# Antibody loops against an SCP2 domain-containing protein

The target is an SCP2 domain-containing protein: MNAKEKLRALVEKMNREPAHIAEEKDRVFQFDLKESGSIQVQFKDGKAYMIEEATEEPNVTLKMNDESFIKMLNDDLNTTMAFMSGKLKVDGSMGLAMKLQQLVKEYKEVS

The starting antibody Fv, numbered sequentially along each chain: VH: DVQLQESGPSLVKPSQTLSLTCSVTGDSIADSLSSWIRKFPGNRLEYMGYVDFDGDTHYNPSLKSRISITRDTSKNQYYLDLNSVTTEDTATYYCANGPGLYWGQGTLVTVSA VL: DIVLTQSPATLSVTPGNSVSLSCRASQSVEFLIHWYQQKSHESPRLLIKAASERASGIPSRFSGSGSGTDFTLSINSVETEDFGMYFCQQFSKKPYTFGGGTKLEIK

In silico complex, binder last:
Amino acid sequence: MNAKEKLRALVEKMNREPAHIAEEKDRVFQFDLKESGSIQVQFKDGKAYMIEEATEEPNVTLKMNDESFIKMLNDDLNTTMAFMSGKLKVDGSMGLAMKLQQLVKEYKEVS
Amino acid sequence: DVQLQESGPSLVKPSQTLSLTCSVTGDSIADSLSSWIRKFPGNRLEYMGYVDFDGDTHYNPSLKSRISITRDTSKNQYYLDLNSVTTEDTATYYCANGPGLYWGQGTLVTVSA
Amino acid sequence: DIVLTQSPATLSVTPGNSVSLSCRASQSVEFLIHWYQQKSHESPRLLIKAASERASGIPSRFSGSGSGTDFTLSINSVETEDFGMYFCQQFSKKPYTFGGGTKLEIK
């Protein structure tokens, strides 16, 4: 699966089993992907929305290449090490980047 | 493994431009942040700035009018230019990736008349 | 700029004893503190990332703790190879800043 398809699958999974996002604050995550361009995920009222044209004001922007993004969505990327090695650029809160990683880990067990 | 190596002059006169090169092996600078950090006498470290994998830069505001970080991805090298140096710019200069995971060996640059 | 204050400036210890090094931030950096070791004539080496997570290859005698403004690096049973400078760095807000360092030396 490419980066967009992988993200779409995750967002659909989140809405199917919303327990892990039910208490997430309303936020917009922006992903500036080197190959795939800009994509957003909005959390609103306990639901997640994939926004393929970056139209919302982001709370955090994560910049990386598509390979790193797919690893992140597979829970195969150590976010702090990616940041430390320069593979991940964070504009906004690093804490939000790490929260996203925790959500990915929680949804790894959901089919 | 990633290796970084600084090169350039060890002595620069006041008012001149300090120019350094970082040569990188084991990783592509096209895919990572490339930064410069310096250590003053007395062990004070200063994060000078970076150029990201899109070529966009961010500089420490204390250096904004004097600093330029550029790169050549075909050579896997990036560069520091620091204009109008004074003796207060005497430091060991390090290239590093990101905020500082892998560091070069450092090069001492003395600014003296 | 966020100021990081490290204390003590110098810490003398007999090998085998344990020590704690302090890093205090002028405003909350949450858990976004790294710790580096720099030995004489060497480049800084990442020890602890994000306040408490050991970097790859770092011995278990090194540990980090804290959040907000107060952070501690602990070294249990100091070994002779541990002597040198220790720096904290915050990566919560640009520009990323470093503490002034703690020199760990043999007593």
């Amino acid at each position: 699966m490419n980066a967009k398809e992988k993200l779409r699958a995750l967002v659909e999974k989140m809405n199917r089993e919303p327990a892990h996002i039910a208490e997430e604050k309303d936020r917009v995550f922006q992903f500036d992907l080197k190959e795939s361009g800009s994509i957003q995920v909005q959390f609103k009222d306990g639901k997640a929305y994939m926004i393929e044209e970056a139209t919302e004001e982001p709370n955090v922007t994560l910049k990386m290449n598509d390979e790193s993004f797919i690893k992140m969505l597979n829970d195969d990327l150590n976010t702090t090490m990616a940041f430390m090695s320069g593979k991940l650029k964070v504009d906004g809160s690093m804490g939000l980047a790490m929260k996203l990683q925790q959500l990915v880990k929680e949804y790894k067990e959901v089919s | 493994d990633v290796q970084l190596q600084e090169s350039g002059p060890s002595l620069v006169k006041p008012s001149q431009t300090l120019s350094l090169t970082c040569s990188v092996t084991g990783d592509s600078i096209a895919d990572s942040l490339s930064s410069w950090i310096r250590k003053f006498p007395g062990n004070r470290l200063e994060y000078m700035g970076y150029v990201d994998f899109d070529g966009d830069t961010h500089y420490n505001p204390s250096l904004k009018s004097r600093i330029s970080i550029t790169r050549d991805t075909s050579k896997n090298q990036y560069y520091l230019d620091l204009n109008s140096v004074t003796t207060e710019d005497t430091a060991t200069y390090y290239c590093a990736n990101g905020p500082g995971l892998y560091w070069g060996q450092g090069t001492l640059v003395t600014v003296s008349a | 700029d966020i100021v990081l204050t490290q204390s003590p400036a110098t810490l003398s210890v007999t090998p085998g004893n344990s020590v704690s090094l302090s890093c205090r931030a002028s405003q909350s950096v949450e858990f976004l503190i790294h710790w580096y070791q720099q030995k004489s004539h060497e480049s800084p080496r990442l020890l602890i990332k994000a306040a408490s997570e050991r970097a790859s290859g770092i011995p278990s005698r090194f540990s980090g703790s804290g959040s907000g403004t107060d952070f501690t690096l602990s070294i249990n049973s100091v070994e002779t190879e541990d002597f040198g400078m220790y720096f904290c760095q915050q990566f919560s807000k640009k520009p990323y800043t470093f503490g002034g360092g703690t020199k760990l030396e043999i007593k």

All structures and binding effects here come from computation, and none has been measured.

## CDR-H2

We begin with VH Phe53Leu. The starting design, our first template, has no reliably modelled position on the target, so we cannot say what Phe53 touches. The candidate is predicted to bind about as well, and the template stays. Leu53 lies against target Lys89, but that contact brings no evident gain.

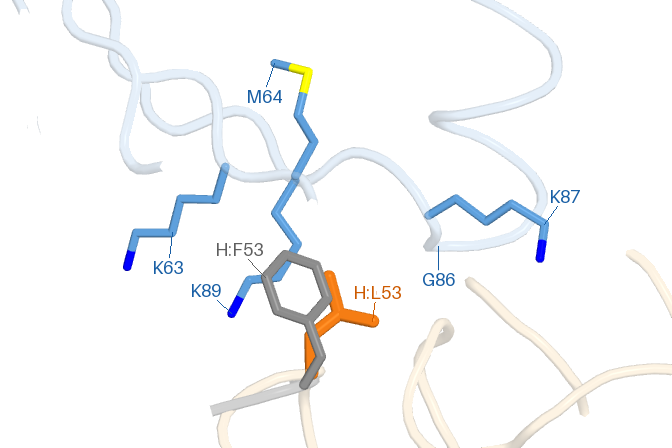
VH Phe53Leu near target Met64, Lys87 and Lys89, with the old side chain gray, the new one orange and target residues blue. These views use one predicted model apiece and draw its polar contacts as dashes; the text goes by what most predictions agree on, which may be fewer bonds.

In the same loop we try VH Tyr50Val, where the old residue's partners are equally uncertain. Predicted binding is essentially unchanged, and we keep tyrosine. Val50 makes no lasting contact with the target, so shrinking this side chain seems to offer the interface nothing new.

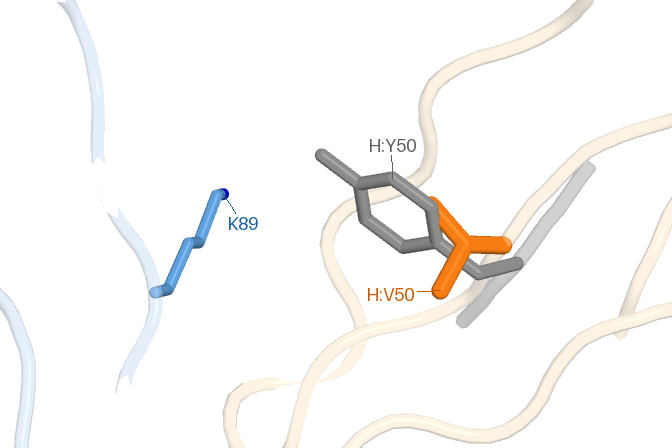
VH Tyr50Val, shown with target Lys89.

## CDR-H3 and CDR-H1

VH Pro99Ser takes us to CDR-H3, again with no trustworthy contacts for the old residue. This candidate is predicted to bind far better and becomes the template. Ser99 rests against Met84, in a target helix, and hydrogen-bonds to its backbone through both its own main chain and its side chain. Proline has neither a backbone NH nor a hydroxyl, and its ring restricts the loop. Serine probably supplies the polar groups and the freedom to meet this helix.

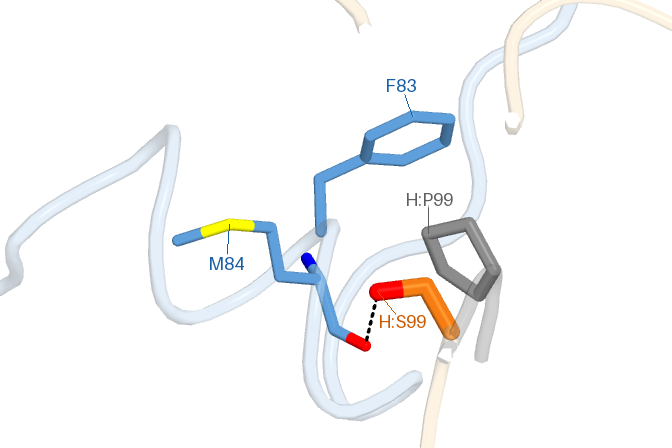
VH Pro99Ser beside target Phe83 and Met84.

Next comes VH Leu33Arg, in CDR-H1. Leu33 shares a main-chain hydrogen bond with target Ser85 and leans on target Gly86. The change is expected to help, and we carry it forward. Arg33 keeps the bond to Ser85 but gives up Gly86. Elsewhere, VH Asp56 gains a salt bridge to target Lys89, while VH Asp27 loses its bridge to target Lys87. Arginine adds no contact of its own, so its effect may be indirect.

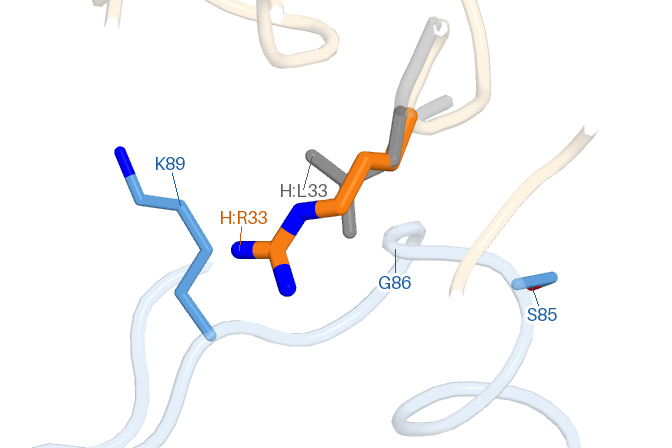
VH Leu33Arg with target Ser85, Gly86 and Lys89.

## Where VH and VL meet the target

Now take VH Asp31Gln + VH Asp54Gln + VH Leu101Ile + VL Phe31Asn. In the template, VH Asp31 grazes target Lys87, Asp54 forms a salt bridge with target Lys89, and Leu101 sits against target Met84 and Ser85. VL Phe31 covers target Thr80, Met94 and Met98. Together, the changes are expected to hurt badly, and none is kept.

VH Gln31 remains peripheral, Gln54 offers Lys89 only a hydrogen bond, and Ile101 adds target Met81. VL Asn31 falls out of contact, while VL Glu30 loses its bonds to target Ser93 and Met94, and VL Leu32 leaves target Phe83. Removing an aromatic ring from a methionine-rich surface is a plausible cause, as is losing the charge pair, but we cannot separate them.

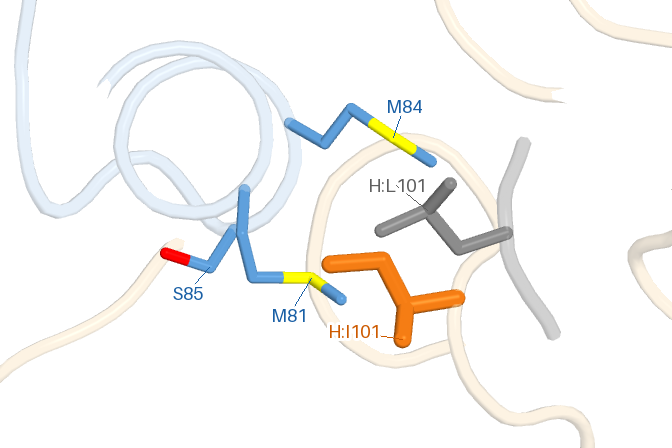
VH Leu101Ile with target Met81, Met84 and Ser85.

Another candidate combines VH Arg33Gln + VH Asp52Tyr + VH Ser99Tyr + VL His34Phe. Arg33 and Ser99 hold the backbone of target Ser85 and Met84, Asp52 pairs with target Lys89, and His34 touches Met84. Predicted binding is far worse, so the template stands.

Gln33 and Tyr99 preserve the main-chain bonds, and the new rings all find surface: Tyr52 on Lys89, Tyr99 on target Phe83 and Met84, and Phe34 on target Thr80 and Met84. But the Asp52 salt bridge and the Ser99 side-chain bond disappear, as does the bond from VL Glu30 to target Ser93. Added bulk may be a poor exchange for well-placed polar groups, though no single change can be blamed.

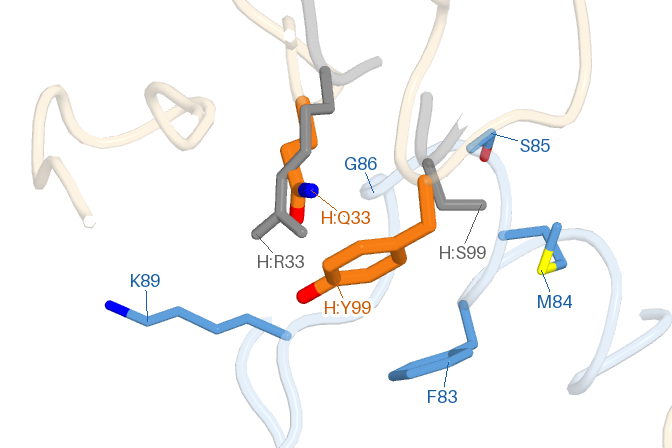
VH Ser99Tyr + VH Arg33Gln near target Phe83, Met84, Ser85, Gly86 and Lys89.

VH Gly98Ala adds just a methyl group to CDR-H3, where glycine only brushes target Met84 and Ser85. The candidate is predicted to bind far worse and is set aside. Ala98 settles against Ser85, but VH Ser99 loses its main-chain bond to Met84, and VH Leu101 loses touch with that methionine. In this template, the methyl seems to shift the loop at its neighbors' expense.

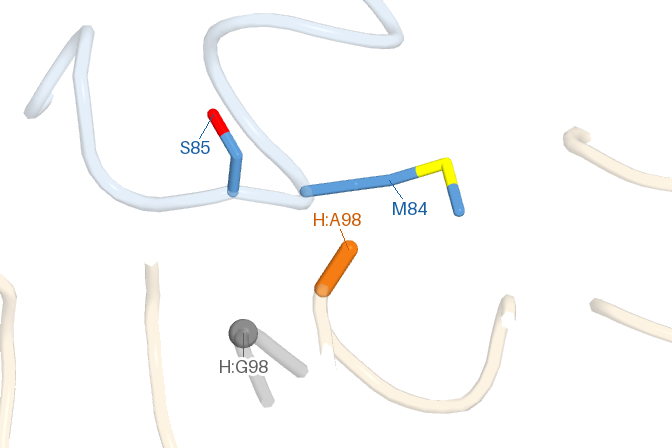
VH Gly98Ala beside target Met84 and Ser85.

The same change appears in VH Phe53Thr + VH Gly98Ala + VH Ser99Thr + VL Ser92Gly. Here Phe53 lies against target Met64, Lys87 and Lys89, Gly98 skims target Met84 and Ser85, and Ser99 is bonded to Met84. VL Ser92, in CDR-L3, has no regular partner. This combination is predicted to bind better, and all of it enters the template.

Thr53 only grazes target Ser85 and Gly86, and Gly92 stays out of contact. Ala98 now fits against both Met84 and Ser85, while Thr99 retains the main-chain and side-chain bonds to Met84. The accompanying changes apparently let the loop accommodate alanine, although we cannot tell which one matters. A substitution's predicted effect can depend strongly on its surroundings.

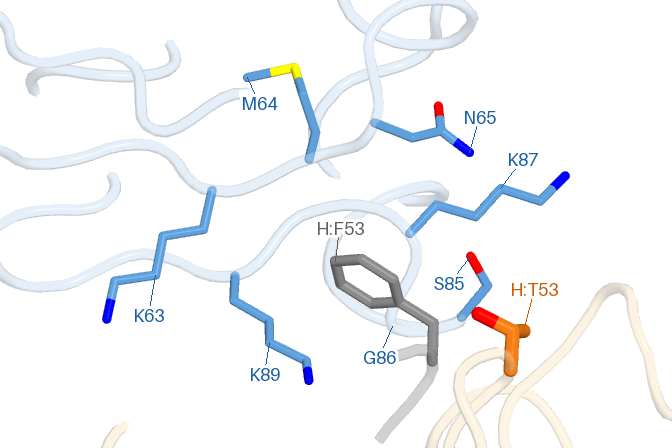
VH Phe53Thr near target Met64, Ser85, Gly86, Lys87 and Lys89.

## CDR-H1 and CDR-H2

VH Ala30Ser alters a CDR-H1 residue with no persistent target contact. It is expected neither to help nor to hurt, so alanine stays. Ser30 also finds no partner, which probably explains the indifference. Farther off, VL Glu30 comes to rest on target Met94 and VH Ala98 slips off target Met84.

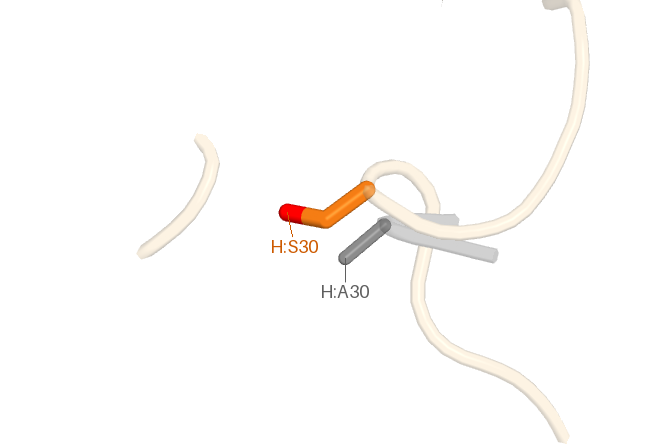
VH Ala30Ser, with no target residue near enough to draw.

With VH Asp56Phe, we replace a residue that forms a salt bridge with Lys89, on a target strand. Predicted binding stays about level, and the template is unchanged. Phe56 does not engage the target, so this bridge looks dispensable, perhaps because VH Asp54 also pairs with the lysine. That is a reason for caution about crediting the bridge for the earlier gain with VH Arg33.

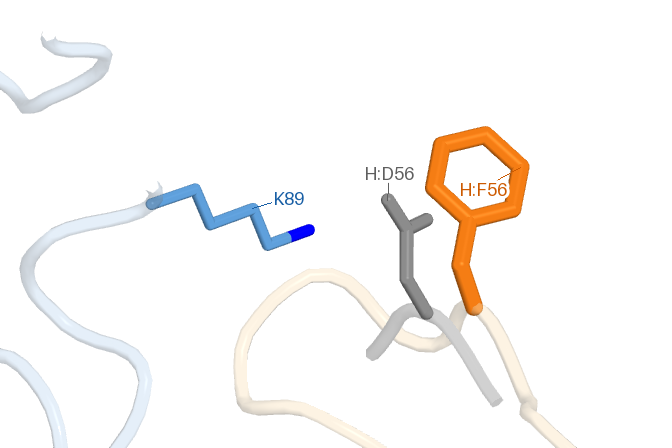
VH Asp56Phe, shown with target Lys89.

VH Ile29Val trims another CDR-H1 side chain that sits clear of the target. The candidate is predicted to bind much like the template, and we retain isoleucine. Val29 is likewise out of contact, and this mild change appears tolerated even though VH Ala98 loses touch with target Met84.

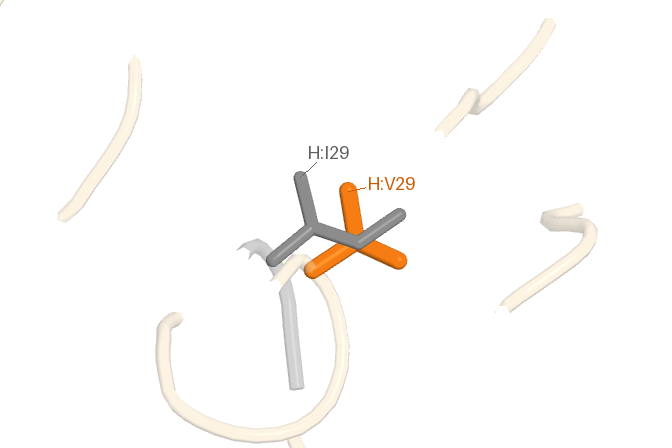
VH Ile29Val, with no target residue close enough to show.

## CDR-H3 and CDR-L1

Consider VH Thr99Val. Threonine nestles against target Met84 and bonds to its backbone through both main chain and side chain. The change is expected to hurt, and threonine remains. Val99 still touches Met84, but the hydrogen bonds are gone. Valine is nearly the same shape, with a methyl in place of the hydroxyl, so the hydroxyl is probably what matters. It may also hold the main chain in position to bond.

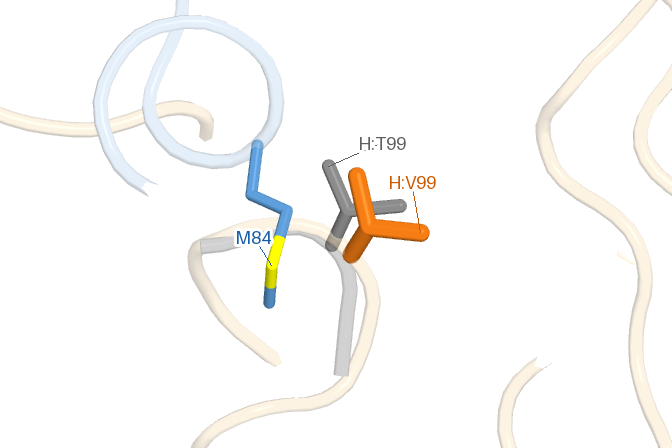
VH Thr99Val beside target Met84.

In CDR-L1 we try VL Glu30Arg. Glu30 lies against target Ser93 and hydrogen-bonds to it, and also to the backbone of target Met94 and Gly95, where a loop leads into a helix. The candidate is predicted to bind far worse and is dropped. The complex can no longer be modelled with confidence, so we have no new contacts to read. Exposed NH groups at the start of a helix welcome a carboxylate, and arginine, a positively charged donor, is probably a poor match for them.

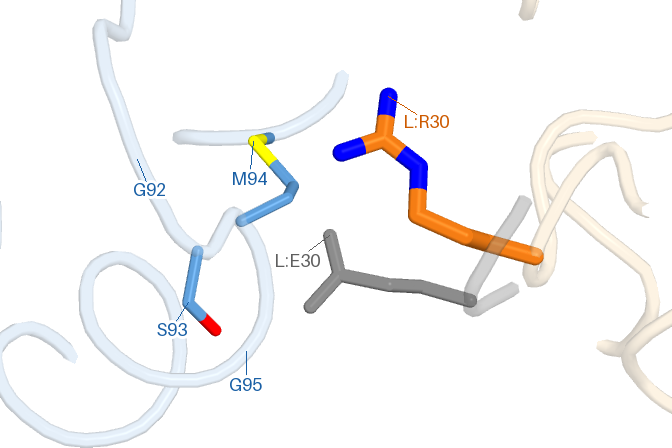
VL Glu30Arg near target Gly92, Ser93, Met94 and Gly95.

VH Thr99Asn returns us to the threonine that touches target Met84 and bonds to its backbone. Predicted binding turns out far worse, and again we keep threonine. Asn99 stays against Met84 but forms no hydrogen bond with it. Polarity alone seems insufficient: the amide is larger and reaches farther than the short hydroxyl side chains of serine and threonine.

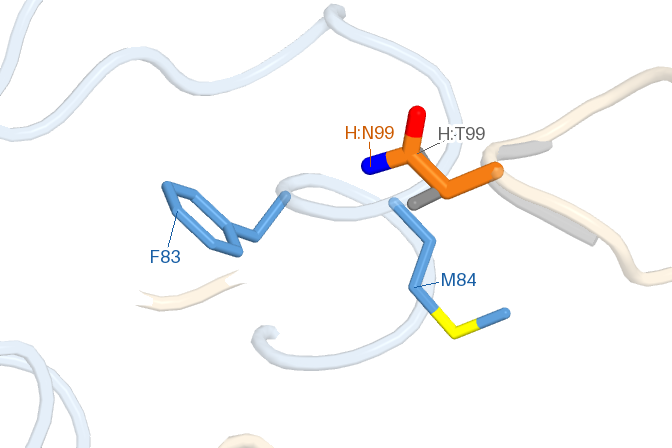
VH Thr99Asn with target Phe83 and Met84.

VL Leu32Met changes a CDR-L1 residue that sits against target Phe83 and Met94. This candidate is predicted to bind worse, and leucine stays. Met32 touches the same partners, and VL Lys49 gains contact with target Met84, so the contacts do not explain the loss. Possibly the branched leucine fits more snugly than flexible methionine.

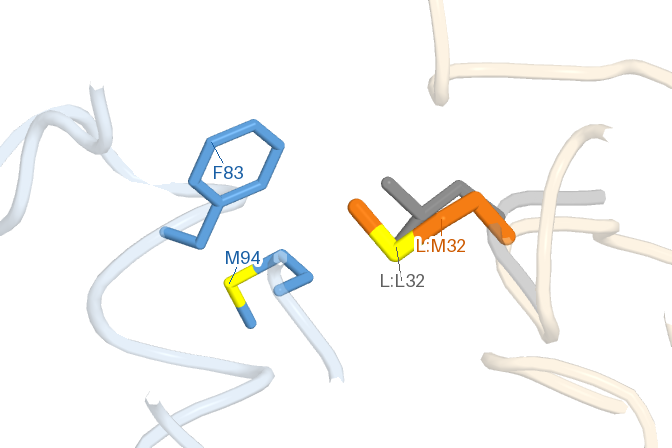
VL Leu32Met beside target Phe83 and Met94.

## The whole interface

The best design carries VH Leu33Arg + VH Phe53Thr + VH Gly98Ala + VH Pro99Thr + VL Ser92Gly. It is predicted to bind far better than the start, with a confidently modelled interface.

Its sequence is: VH: DVQLQESGPSLVKPSQTLSLTCSVTGDSIADSRSSWIRKFPGNRLEYMGYVDTDGDTHYNPSLKSRISITRDTSKNQYYLDLNSVTTEDTATYYCANATGLYWGQGTLVTVSA VL: DIVLTQSPATLSVTPGNSVSLSCRASQSVEFLIHWYQQKSHESPRLLIKAASERASGIPSRFSGSGSGTDFTLSINSVETEDFGMYFCQQFGKKPYTFGGGTKLEIK

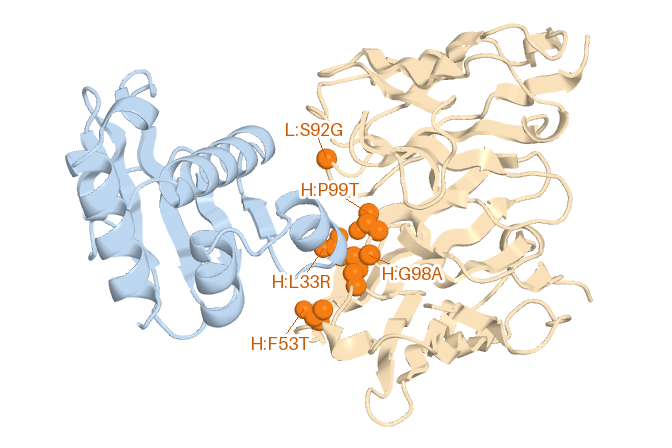
The final complex, with the target pale blue, the binder pale orange and side chains that differ from the start as orange spheres.

The predictions favor a binder that hydrogen-bonds to the target's exposed backbone. That means a small hydroxyl side chain, serine or threonine, at VH 99 for target Met84, and glutamate at VL 30 for target Ser93, Met94 and Gly95. VH 33 bonds to target Ser85 through its main chain, with arginine preferred over leucine.

Around these bonds, the models favor close, largely nonpolar contact. VL Phe31, Leu32, His34 and Phe91 cover target Phe83, Met84, Met94 and Met98, while VH Leu101 and VL Lys49 meet target Met81. Of these binder residues, only Leu32 is tested alone. VH Asp54 and Asp56 offer negative charge to target Lys89, although Asp56 appears replaceable, and mild changes at VH 29 and 30 matter little.

The predictions argue against proline, valine or asparagine at VH 99, arginine at VL 30 and methionine at VL 32. They favor alanine at VH 98 only alongside its accompanying changes, with the bonds from VH 99 to target Met84 intact.